Target, a WbqC-like protein from an unclassified Thalassospira: MKLGVMQPYFFPYMGYFDLIMKTDHWVVFDVVKYQSKSWMNRNRIQEANNGEQYISAPIIKKSGHIISEMQVLDFNRTAEKLLRQLNVYCNKAPYFDAVREMVANVFSECADDKLCSLNISGLRNVCRFLDIPFSYDVCSELDLDFSAVTHAGQWALEISKQLGASTYINPSGGVDLFDYQEWQSANIGIEFTRLPSLTFDVPHPFKFKPNLSIIDTLMWNTPETVVGYLQNLPTSRHPDALQ

Starting binder, a 126-residue nanobody: EVQLQASGGGLVQAGGSLRLSCAASGRTDSIIYMAWFRQAPGKEREFVTAIFPSTGSPSYTDSVKGRFTISRDNAKNTVYLEMNSLKPEDTAVYYCATTLDLWLFIATDKAMWNYWGQGTQVTVSS

Co-folded model of the target and the binder:
Amino acid sequence: MKLGVMQPYFFPYMGYFDLIMKTDHWVVFDVVKYQSKSWMNRNRIQEANNGEQYISAPIIKKSGHIISEMQVLDFNRTAEKLLRQLNVYCNKAPYFDAVREMVANVFSECADDKLCSLNISGLRNVCRFLDIPFSYDVCSELDLDFSAVTHAGQWALEISKQLGASTYINPSGGVDLFDYQEWQSANIGIEFTRLPSLTFDVPHPFKFKPNLSIIDTLMWNTPETVVGYLQNLPTSRHPDALQ
Amino acid sequence: EVQLQASGGGLVQAGGSLRLSCAASGRTDSIIYMAWFRQAPGKEREFVTAIFPSTGSPSYTDSVKGRFTISRDNAKNTVYLEMNSLKPEDTAVYYCATTLDLWLFIATDKAMWNYWGQGTQVTVSS
């Protein structure tokens, strides 16, 4: 079983979905402290006049709280504001109507006002829109034992060990997080995705910007184009292969 | 929450060396990564290097590999950038940055970094 583990990001960039596609199972990592100004409650989309703007889910501010405990401040207002912000694409992006509907479904399908529930609804709806499978567990619901964790690279190792993973797959940005002897000793493979470099034309007044929200990518590209590109991206095994 | 103070910039001739430092204060016990970015006039802020507190080798952008070395003094919550064999194209404002997120998905994307120092100017004369 190939395993992925990530914090639940708000409409993450397409590389997040590359990681989902390359794994058999996903663990939503919600058991550590929430970090302000993180990607869990914000992301970026196009702005007119050669800029970018944040989209966000404002949260109820609670110092020191665990990710699983975070709540959206005003769920309906968040939905209304995000859908209004998407109007920057109206009459410019070929897939505006379909993407806007997908975003509306994220909010209408969300079961409660928790930030994790919103982000899981986002991941589920984007995966449905892309027609890719998404098999997941929520880390806080798995009753895992983290008493052996002494550094940041061991969270994924302990999850992989206790779930019986043969291989763990991580984004390349975290390649320096791990002690590779620990992974070898556990007889668990560790692989890394590559940062996607898909470029595409956008009409004036927009300028192409890499690594925006998946919302932006799908405004300009069909699901088939995105999935076809991601399917051809390799993984690498060597920790020193960071480019 | 976290405050960063960068220092050590200056004017140096090509081939010369500088040492930058970035001291962290505030909620420093939650810091996972520390990094240096730079911004040349008229250009976007770009990744230079990052370091982890406990494992692995530091990562570097290709243009500085073998010339720059990042290091960390955990007792002082300070990160250093030793810059050797400096070139005029290294001229930029150098910013230190940190994130409190456990998973650094895209280290080279400036938007992944939560907290920034004010920057320090490095000028390399030809």

The site combines a largely hydrophobic pocket (target V5, M6, Y13, Y16, F29, P171) with two loop stretches, Q35 to W39 and G173 to F178. The binder's CDR3 reaches into the pocket, while its CDR2 lies against target D176. Numbering runs sequentially along each chain, without an antibody scheme. All structures and binding effects here are computed, and none has been tested experimentally.

Round 1 makes F52->M, L100->H, L104->S and A111->E, and the variant should bind less tightly than the current lead, our starting design. In the lead, binder F52 rests on target D176, A111 on target W39, and L100 and L104 form backbone hydrogen bonds with target Q35 and G174. The variant has no reliable pose, so trading nonpolar side chains for polar ones is only a possible cause.

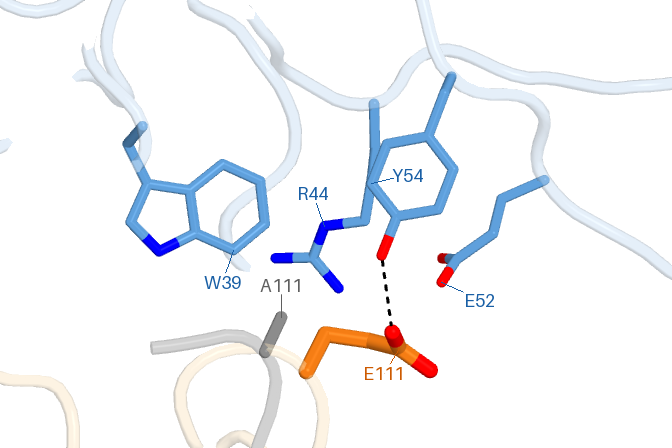
A111->E near target W39, R44 and Y54, with the old side chain gray, the new one orange and target residues blue. Each close-up shows one of several predicted models, with close polar atoms joined by dashes; the text goes by what most predictions agree on, which may be fewer bonds.

Round 2 pairs W103->I with L104->S, and the calculations indicate that this strongly disfavors complex formation. Binder W103 sits against target V5, M6, F29 and A156 and hydrogen-bonds to Y168. Isoleucine probably underfills that space, but there is no trustworthy pose to check, and L104->S may contribute.

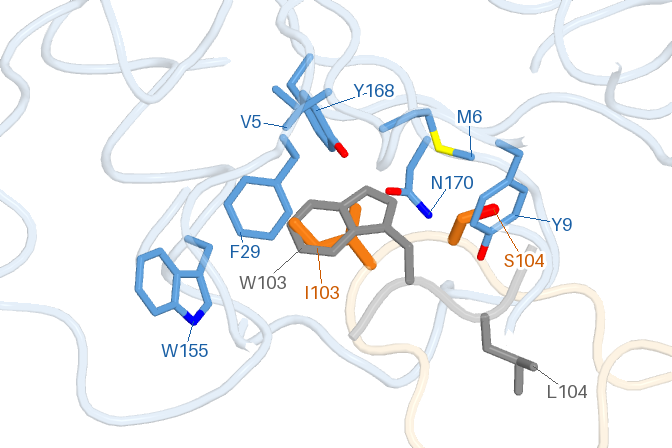
W103->I and L104->S with target V5, M6, F29 and Y168.

Carrying T55->I, P58->R, S59->F and F105->S in round 3, the binder is predicted to be badly impaired. Isoleucine lacks the hydroxyl that binder T55 offers to the backbone of target D176, and serine cannot span target M6, Y13, Y16 and P171 as F105 does. Either could matter, but the model cannot place this variant with confidence.

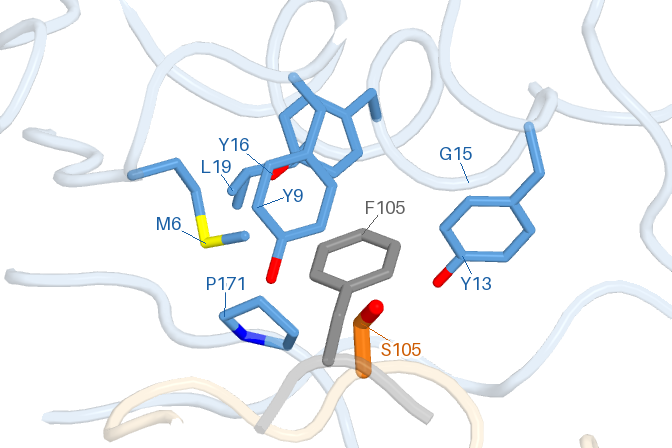
F105->S among target M6, Y13, Y16 and P171.

Given Y33->Q, F52->R, W103->Y and F105->W in round 4, the model expects greatly diminished binding. Binder Y33 and F52 lose the rings that lie on target L177 and D176, and both aromatics in the pocket change shape. No dependable pose emerges to separate these effects.

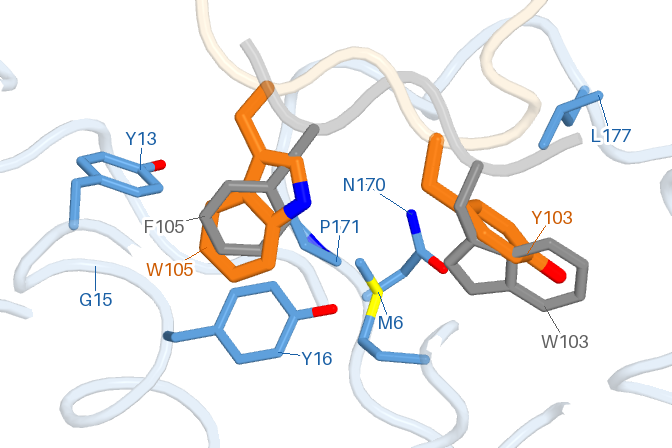
W103->Y and F105->W near target M6, Y13, Y16 and P171.

With S54->I, D101->Y, A111->P and N114->G in round 5, predicted binding drops sharply, again without a settled pose. In the lead, binder S54 touches target H151, D101 touches Q35, and N114 hydrogen-bonds to the backbone of target S36 and K37. Glycine has no side chain for those bonds, and proline could distort CDR3.

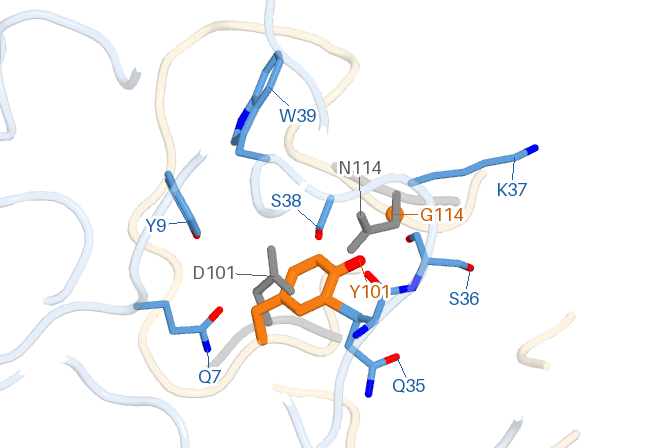
D101->Y and N114->G near target Q35, S36, K37 and W39.

The round 6 variant, S54->D with D101->Y, should bind far less tightly than the current lead. Its pose is uncertain too. D101->Y has now appeared in two large losses, suggesting that a bulky ring fits poorly beside target Q35, although binder position 54 changes both times.

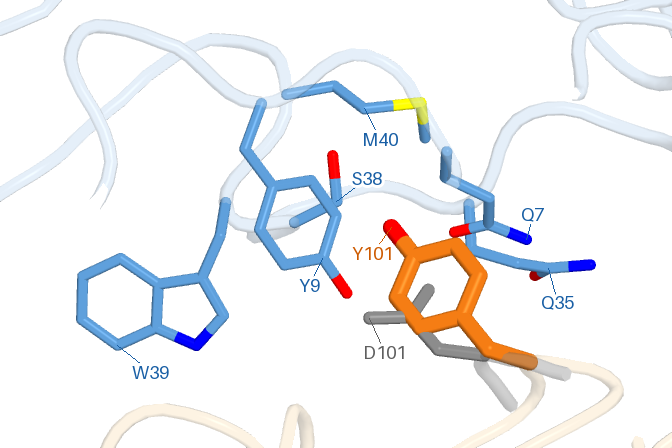
D101->Y beside target Q7, Y9, Q35 and W39.

Round 7 tries S57->R and D109->S, which are calculated to weigh heavily against the complex. Binder S57 only grazes target D176, whereas D109 forms a salt bridge with target R44. Losing that charge pair is the natural suspect, but no convincing pose confirms it.

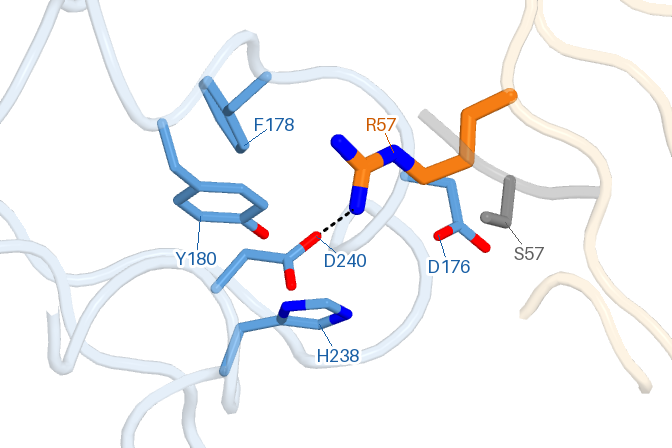
S57->R near target D176, F178 and Y180.

Carrying F52->A and W103->F in round 8, the binder is greatly improved in predicted binding and becomes the current lead. Binder F103 gives up the hydrogen bond to target Y168 and the A156 contact, but keeps V5, M6, F29 and its backbone bond to Y9, and adds Q7. Binder A52 still touches target D176, and S57 gains a hydrogen bond to it. Less bulk at 52 may let CDR2 settle closer, though neither mutation is tested alone.

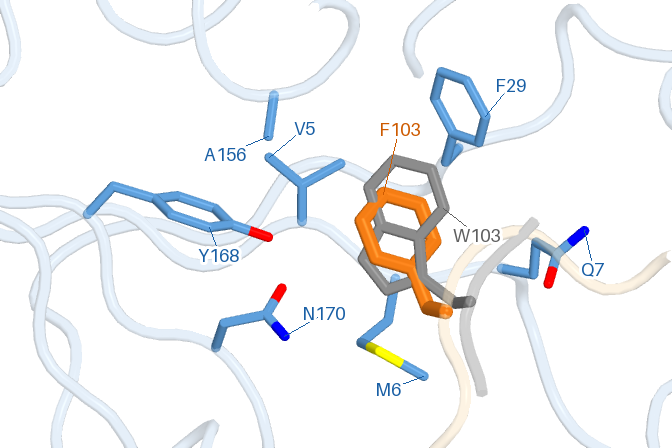
W103->F with target V5, M6, Q7, F29 and Y168.

Given S30->V, Y33->S, P58->Q and F105->W in round 9, the model expects much weaker binding. Binder W105 gains a backbone bond to target G173 but loses the pocket packing of F105, suggesting that tryptophan is too large. Binder S33 also lets go of target L177, and S59 loses its backbone bond to D176. New contacts from binder I32 and D101 apparently do not compensate.

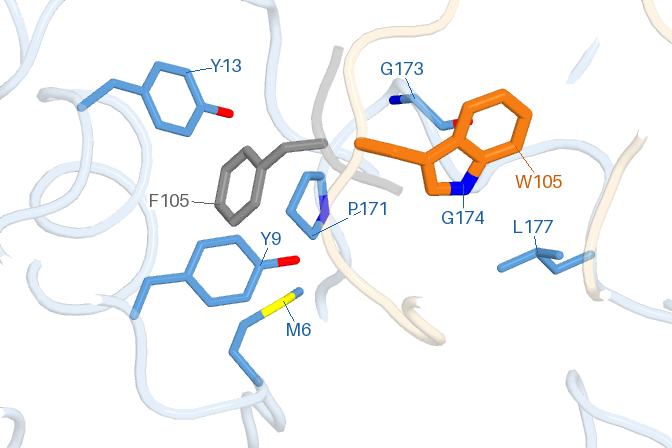
F105->W near target M6, Y13, P171 and G173.

With P58->A and M112->S in round 10, predicted binding rises, and both mutations join the lead. Binder S112 has less contact with target W39 than methionine did, while A58, like the proline, only brushes D176. The visible gain is elsewhere, as binder A52 and T55 now lean on target L177. Removing the proline may let CDR2 adjust.

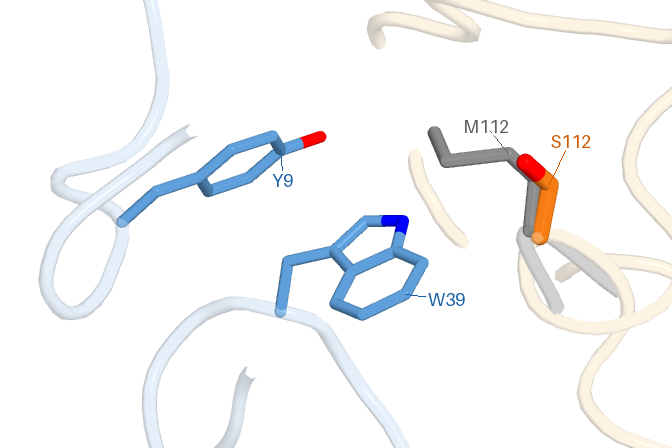
M112->S beside target Y9 and W39.

The round 11 variant, with A50->L, S57->E, L100->F and F105->E, should bind about as well as the current lead, which stays. Binder L50 gains packing on target D176, and F100 keeps the Q35 contact. However, binder E57 replaces a hydrogen bond with like charge beside D176, E105 loses target Y16, and F103 loses its bond to target Y9. A glutamate in this pocket looks costly, and the contacts do not fully explain the tie.

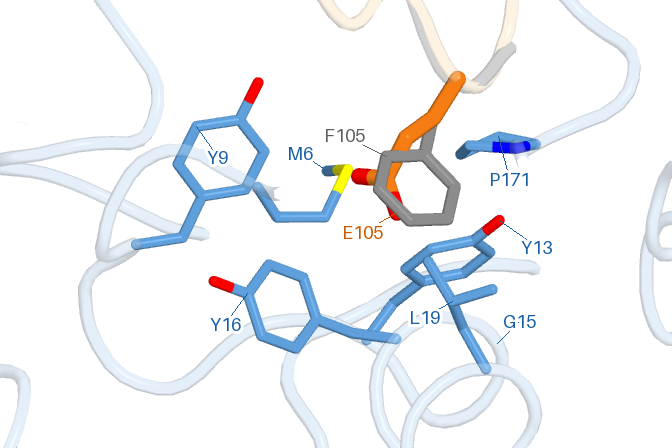
F105->E among target M6, Y9, Y13, Y16 and P171.

In round 12, the calculations indicate that S57->T with D101->N disfavors the complex. Binder T57 still touches target D176 but drops the hydrogen bond, and T108 loses target L242. Binder N101, like the aspartate, makes only glancing contacts, so the effect of removing its charge is unclear.

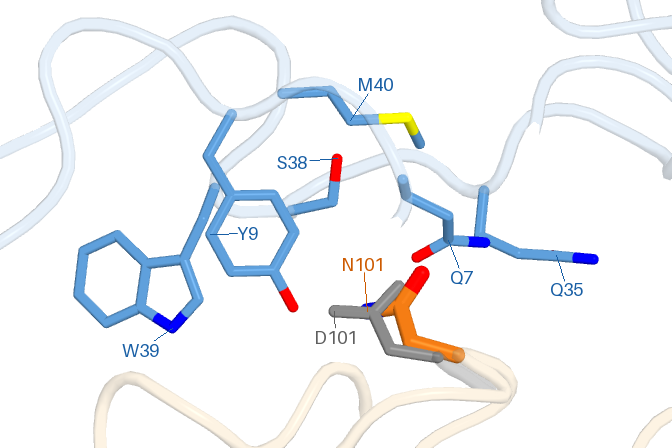
D101->N near target Q7, Q35 and S38.

Carrying I32->D and S57->A in round 13, the binder is predicted to be severely impaired. Binder D32 puts a charge against nonpolar target A152, probably at a desolvation cost. Binder A57 shifts from target D176 to L177, while S59 loses its backbone bond to D176, T55 loses L177 and F47 loses L242. CDR2 seems to sit differently.

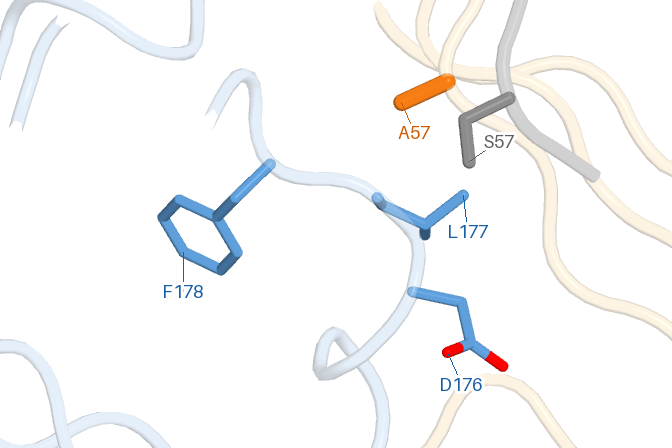
S57->A beside target D176, L177 and F178.

Given F103->W and A111->G in round 14, the model expects essentially unaltered binding, and the lead stays. Binder W103 adds hydrogen bonds to target Y168, N170 and the V5 backbone, while G111 loosens the contact with target W39. These may cancel, or either ring may serve at 103, which would point to F52->A as the source of the round 8 gain.

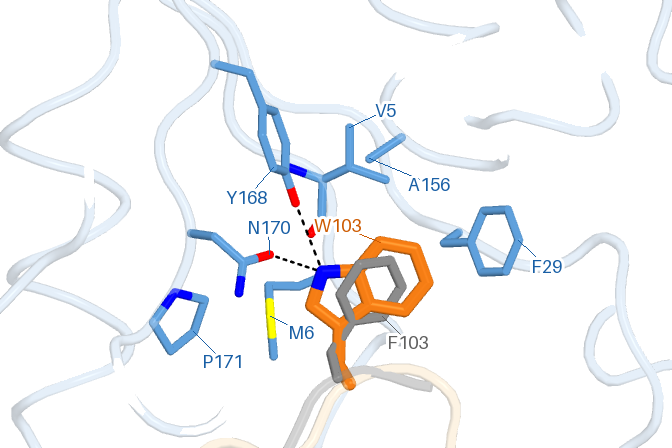
F103->W with target V5, M6, F29, Y168 and N170.

With A58->P and T108->G in round 15, predicted binding stays about level, so neither is kept. Binder G108 retains little contact with target L242, A52 and T55 lose L177, and S59 loses its backbone bond to D176. These losses cost surprisingly little, which cautions against crediting round 10 to the L177 contacts.

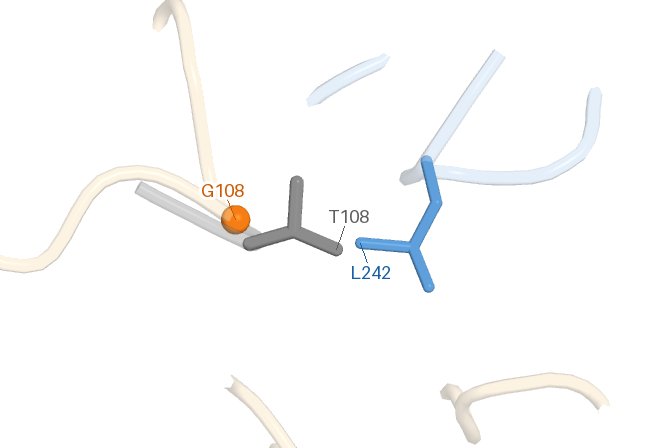
T108->G beside target L242.

The round 16 variant, with P53->W, S57->G, F105->M and N114->Q, should bind more tightly than the current lead and replaces it. Binder M105 keeps target M6, Y9, Y13, Y16 and P171 and adds a backbone bond to G173, perhaps because a flexible side chain allows both. Binder Q114 keeps the bond to target S36 and swaps the one to K37 for packing. Binder W53 makes no lasting contact, and G57 gives up its bond to target D176, so that bond appears dispensable. No single mutation can take the credit.

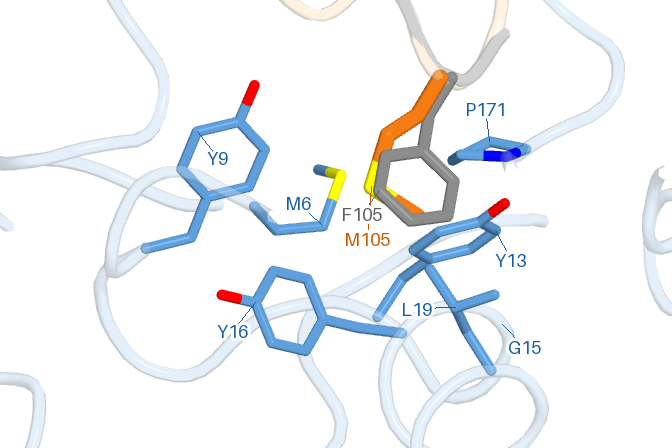
F105->M among target M6, Y9, Y13, Y16 and P171.

This last lead is the best overall, with a confidently modeled interface and far better predicted binding than the start. It carries F52->A, P53->W, S57->G, P58->A, W103->F, F105->M, M112->S and N114->Q: EVQLQASGGGLVQAGGSLRLSCAASGRTDSIIYMAWFRQAPGKEREFVTAIAWSTGGASYTDSVKGRFTISRDNAKNTVYLEMNSLKPEDTAVYYCATTLDLFLMIATDKASWQYWGQGTQVTVSS

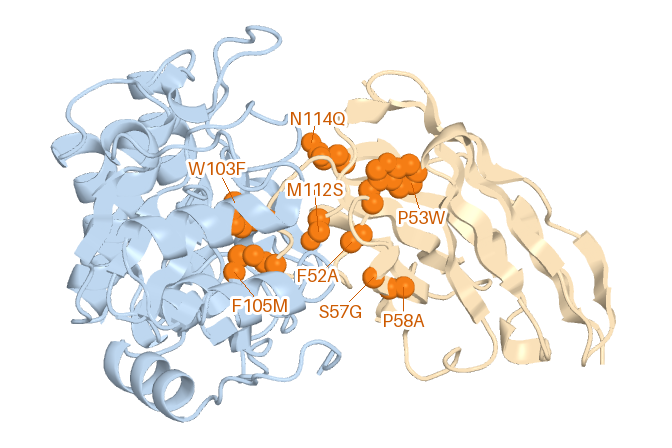
The final complex, with the target pale blue, the binder pale orange and the changed side chains as orange spheres.

The predictions favor a hydrophobic CDR3 tip: L102 against target F29 and W155, phenylalanine or tryptophan at 103 against V5 and M6, methionine or phenylalanine at 105 against Y13 and Y16, and I106 against L195. Backbone bonds to target Y9, G173 and G174 hold that tip, supported by binder D101 at Y9, D109 at R44 and an amide at 114 beside S36. In CDR2 they favor a small residue at 52, with T55 and S59 bonding to target D176. In CDR1 they keep I32 on target A152 and Y33 on L177. They argue against tyrosine at 101, tryptophan or serine at 105, isoleucine or tyrosine at 103, a charge at 32 and losing D109, though each of those warnings comes from mutations tested in combination.